The target was a tail fiber assembly protein from Enterobacteriaceae, possibly a single domain of the full protein. Its binding site took in an extended N-terminal segment, several strands bearing hydrophobic side chains, a loop with two methionines, and a pair of neighboring glutamates on a helix.

Target sequence: MNTVIKEQKFFKDSAGVIFCIDIMEMNAESWGEEVQAGWQEISADEALLIANPPPTEEQLFEQVRAQKQALISEATAIIDPLKDALDGGYIDDADKPRLTEWQKYRYEVTKVDPGKPVWPPKPTE

The starting design was an 85-residue minibinder: GFNLVARKEVYNILDKELLEKFKDYSRSDLRKIVNDEKLLREFAREFFEENRGAVKFYLPDMSEKGGFRLVYDFVRDMIRWHLKQ

The structures and the outcomes for binding are all computational predictions, and none has been measured by experiment.

The binder met the target mainly through its first and fourth helices. Helix 1 lay against the target's N-terminal segment and Asp22, with binder Phe2 reaching the strands from the preceding loop. Helix 4 covered target Met26 and ran past target Glu33 and Glu34. Each variant added one mutation to the working design, meaning the best design up to that point, and was compared with it.

D73N changed an aspartate on binder helix 4 that rested against target Glu34, placing two negative charges close together. The variant ranked better and became the working design. Asn73 kept the packing and formed a hydrogen bond to Glu34. An amide is about the size of a carboxylate but is neutral and can donate hydrogen bonds, so the mutation probably relieved repulsion while preserving the fit.

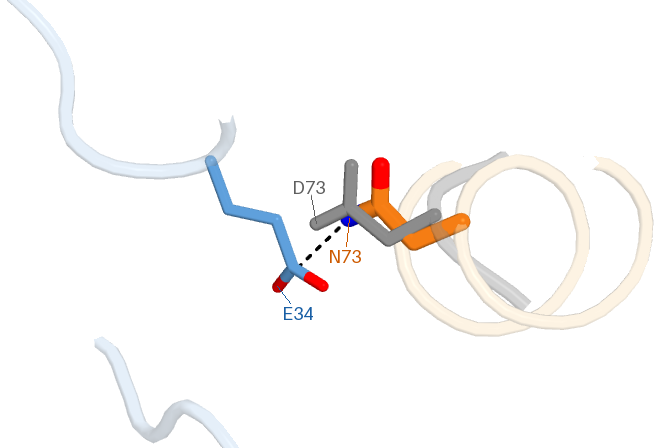
D73N beside target Glu34, with the old side chain in gray, the new one in orange and the target residue in blue. In every panel, a dashed line is a polar contact in that particular model; the description keeps to bonds found in a majority of the models.

Y11F removed the hydroxyl from a helix 1 tyrosine that touched target Ile5, Asp22 and Met24 and hydrogen-bonded to Asp22. The ranking was essentially unchanged, and Tyr11 stayed. Phenylalanine lost the hydrogen bond but kept the packing, suggesting that the ring mattered more than its hydroxyl.

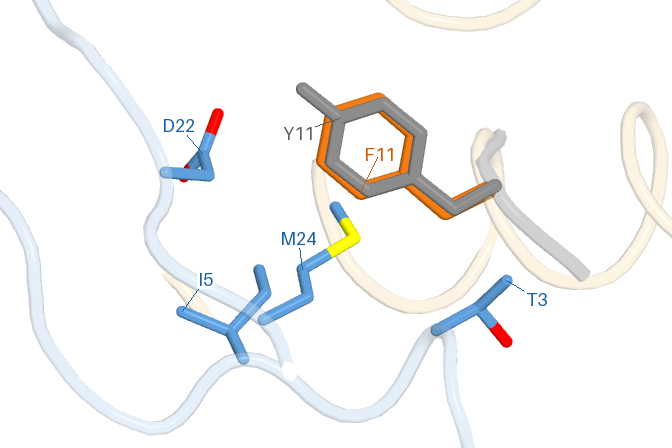
Y11F with target Thr3, Ile5, Asp22 and Met24.

N73R put a long, positive side chain in place of the binder asparagine bonded to target Glu34. It scored below the working design, although Arg73 lay against Glu34 and formed a salt bridge with it. The contacts alone did not explain this. Possibly the cost of ordering and partly desolvating an arginine outweighed the attraction.

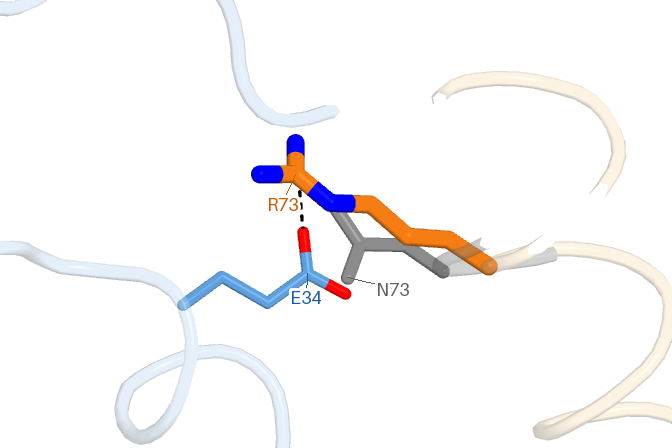
N73R next to target Glu34.

R69K exchanged one basic residue for another on helix 4, where Arg69 by then only grazed target Phe19, Gln36 and Trp39. The mutation was expected to hurt and was dropped. Lys69 brushed only Gln36, and binder Lys8 lost its contact with target Ile5. These small changes offered no clear explanation.

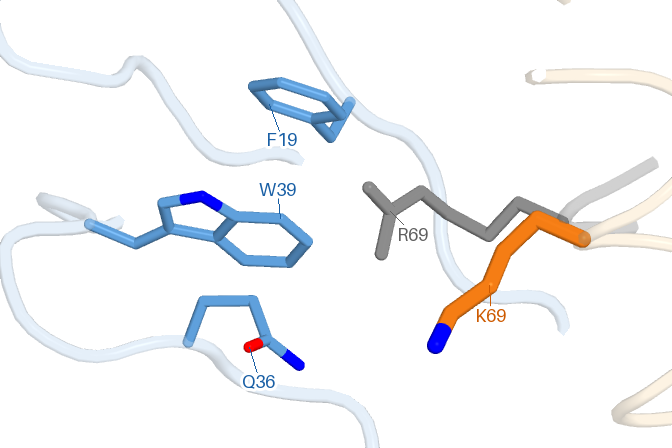
R69K with target Phe19, Gln36 and Trp39.

N73K replaced binder Asn73, the hydrogen-bond partner of target Glu34, with lysine. This variant ranked worse. Lys73 touched Glu34 without bonding to it, and among other shifts, binder Arg80 lost its salt bridge to target Glu33. Asparagine had now outranked aspartate, arginine and lysine, which suggested that a compact, neutral side chain suited this position better than either charge.

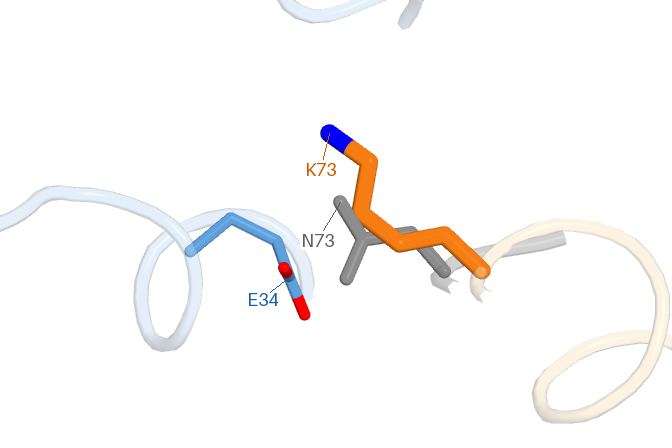
N73K next to target Glu34.

L4R altered a leucine near the start of helix 1 that lay against target Ile5 and Gln8. The variant scored above the working design and replaced it. Arg4 still touched Ile5 and also hydrogen-bonded to its backbone. Nearby, the backbone of binder Phe2 gained a hydrogen bond to target Gln8, and binder Lys8 gained one to target Thr3. The benefit may have come from this wider resettling along the N-terminal segment more than from arginine itself.

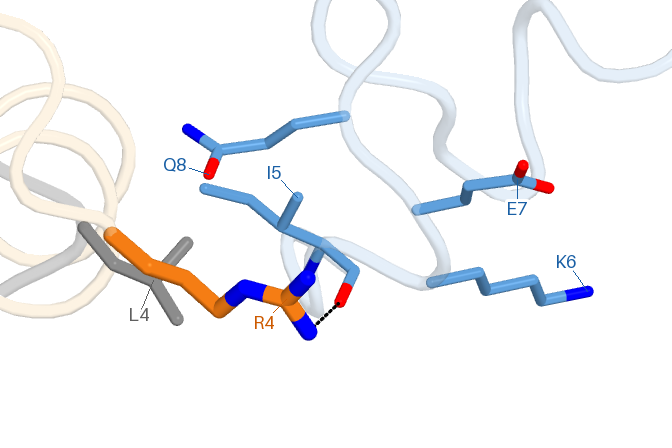
L4R with target Ile5, Lys6, Glu7 and Gln8.

One helical turn along, K8Q changed the binder lysine that contacted target Thr3 and Val4 and hydrogen-bonded to Thr3. It was expected to help and was carried forward. The new glutamine bonded to the backbone of both Thr3 and Ile5 while resting on Val4 and Ile5. A side-chain amide can both donate and accept hydrogen bonds, whereas lysine's amine only donates, so glutamine was probably a better match for exposed backbone.

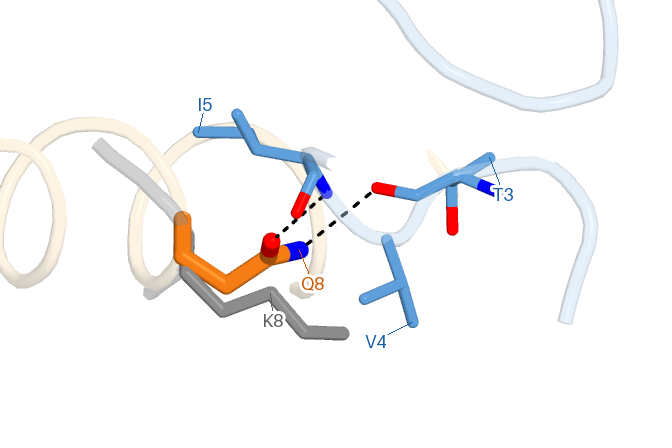
K8Q with target Thr3, Val4 and Ile5.

F2L shrank the binder loop residue that nestled among target Phe10, Ile18, Cys20 and Ala51 and made a backbone hydrogen bond to target Gln8. It scored level with the working design, so Phe2 remained. Leu2 lacked that bond but touched Phe10, Ile18 and Ala47. The hydrophobic patch apparently accepted an aliphatic side chain as readily as a ring.

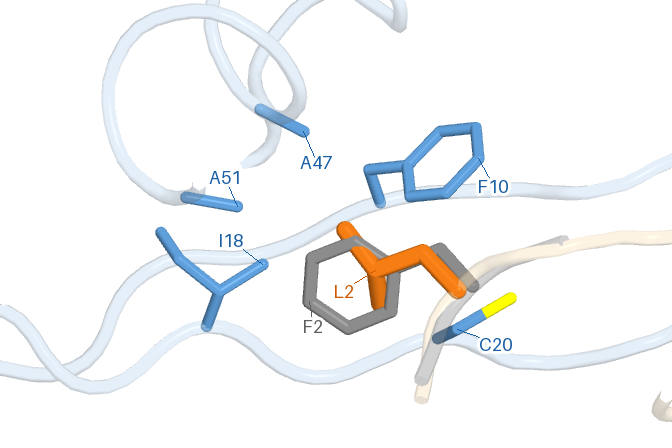
F2L among target Phe10, Ile18, Cys20, Ala47 and Ala51.

D77S removed a helix 4 carboxylate from a residue that touched target Met26 and sat near the like charge of target Glu34. The ranking hardly moved, and the mutation was not kept. Ser77 still touched Met26, but Glu34 lost its hydrogen bond from binder Asn73 and its salt bridge with binder Arg76. Those losses may have offset any relief from repulsion.

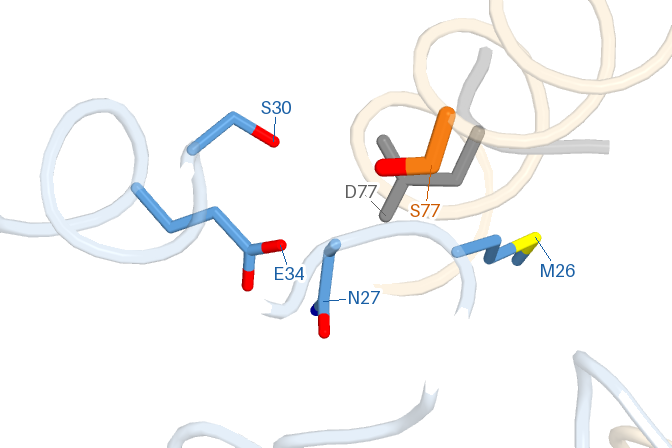
D77S with target Met26, Asn27, Ser30 and Glu34.

R4A truncated binder Arg4, which by this stage bonded to the backbone of target Ile5 and Lys6 and lay against target Ile5 and Gln8. No appreciable effect was expected, and arginine stayed. Ala4 made only glancing contact with Ile5 and Gln8, implying that the arginine's hydrogen bonds added little net benefit in this design.

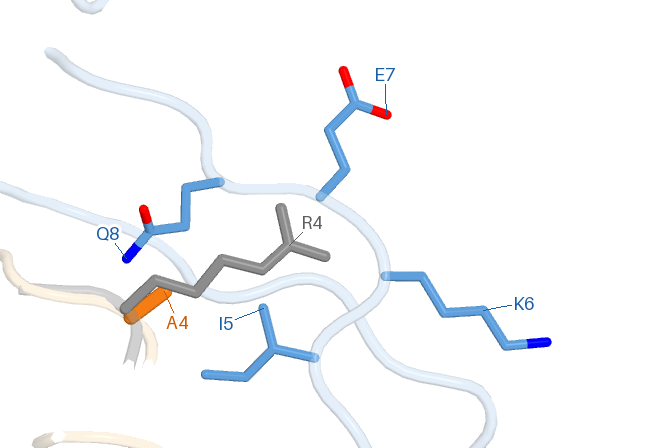
R4A with target Ile5, Lys6, Glu7 and Gln8.

D77P substituted proline for the helix 4 aspartate beside target Met26 and Glu34. The result ranked worse. Pro77 touched target Met26 and Asn27, while binder Asn73 lost its hydrogen bond to Glu34. The serine variant had lost that bond without penalty, so helix strain was the likelier cause: proline lacks the backbone NH that a helical hydrogen bond requires.

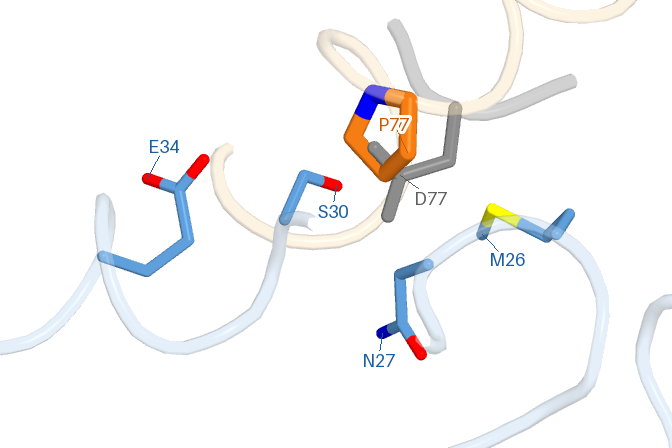
D77P with target Met26, Asn27, Ser30 and Glu34.

D15N neutralized a helix 1 aspartate resting on target Thr3. The two designs scored alike, and Asp15 was retained. Asn15 made the same contact. Unlike Asp73, this aspartate had no close acidic neighbor on the target, so there was presumably little repulsion to remove.

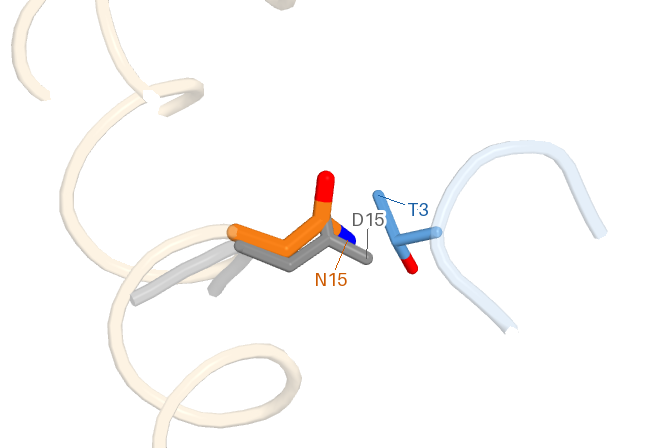
D15N next to target Thr3.

R4W placed a bulky aromatic residue where binder Arg4 bonded to the backbone of target Ile5 and Lys6. It ranked about the same and was set aside. Trp4 spread across target Ile5, Lys6, Glu7 and Gln8 without hydrogen bonding. Since alanine had done equally well, covering more surface here seemed to bring little reward.

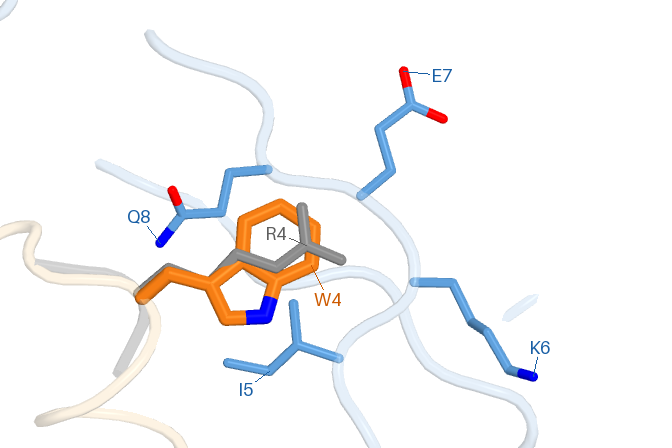
R4W with target Ile5, Lys6, Glu7 and Gln8.

R69A cut back the helix 4 arginine that skimmed target Phe19 and Trp39. It was expected neither to help nor to hurt, and Arg69 stayed. Ala69 had no persistent contact with the target. The arginine therefore looked dispensable, and lost contacts at this position were unlikely to account for the earlier lysine result.

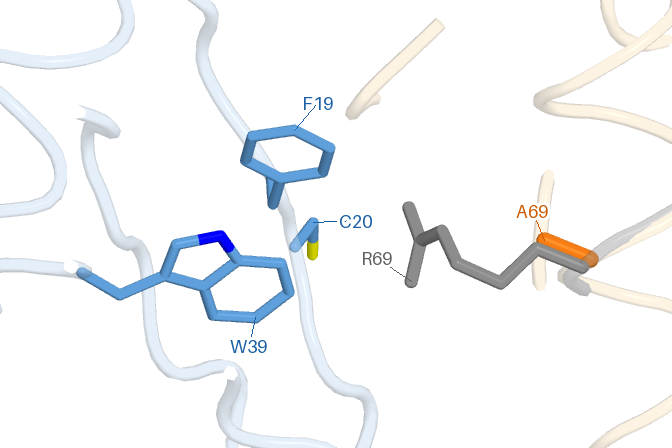
R69A with target Phe19, Cys20 and Trp39.

M78H introduced a polar ring on helix 4, where binder Met78 lay against target Met26. The variant scored on a par with the working design and was not adopted. His78 also touched Met26, and binder Asp77 picked up a contact with target Asn27. Either side chain appeared able to supply the packing.

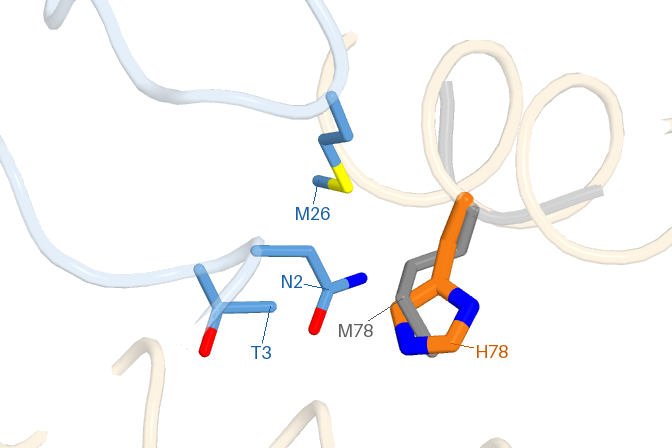
M78H with target Asn2, Thr3 and Met26.

R4P put proline in place of the binder arginine that reached the backbone of target Ile5 and Lys6. The ranking held steady, leaving the working design as it was. Pro4 touched only target Gln8. Proline is often tolerated in a helix's first turn, where its missing NH is not needed, which may explain the contrast with position 77.

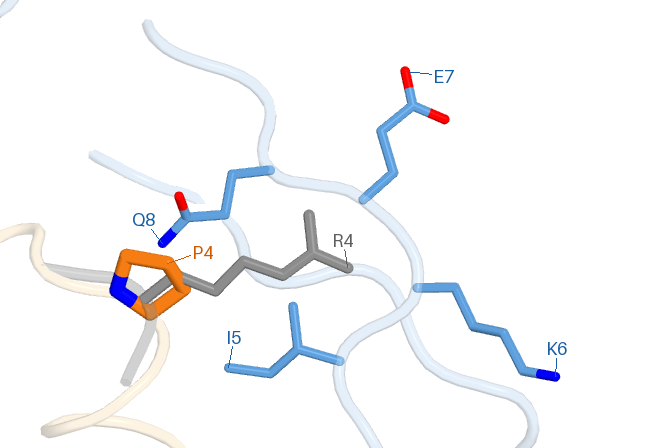
R4P with target Ile5, Lys6, Glu7 and Gln8.

The best design overall carried D73N, L4R and K8Q. It ranked far better than the starting design, and its interface was predicted with confidence.

Final sequence: GFNRVARQEVYNILDKELLEKFKDYSRSDLRKIVNDEKLLREFAREFFEENRGAVKFYLPDMSEKGGFRLVYNFVRDMIRWHLKQ

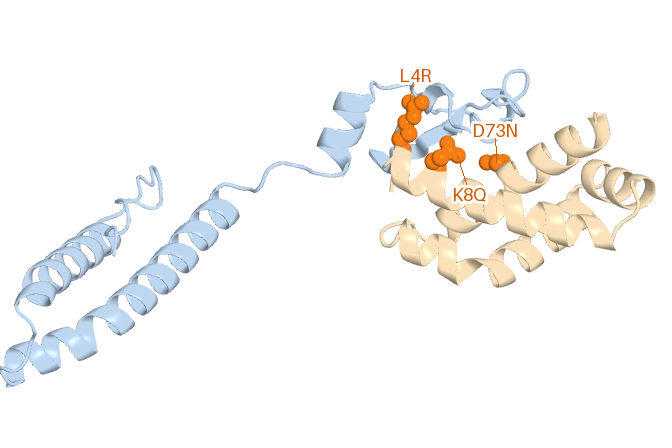
The final complex, with the target in pale blue, the binder in pale orange and the side chains that differ from the start as orange spheres.

Taken together, the predictions favored a binder with well-placed neutral amides: glutamine at position 8 to pair with the backbone of target Thr3 and Ile5, and asparagine at position 73 against target Glu34. Around these, the modeled interface used a hydrophobic residue at binder position 2 for target Phe10 and Ile18, an aromatic ring at position 11 for target Ile5 and Met24, and binder Phe74, Met78 and Trp81 around target Met26, with histidine an acceptable substitute at 78. Binder Arg7, Arg76 and Arg80 formed salt bridges with target Asp22, Glu34 and Glu33, respectively. These arginines, like Phe74 and Trp81, were never varied, so their importance was inferred from contacts alone.

Binder position 4 ranked better with arginine than with leucine, but once glutamine occupied position 8 it accepted very different side chains. The choices to avoid, according to the predictions, were aspartate or a long basic residue at position 73, lysine at positions 8 and 69, and proline at position 77 within helix 4.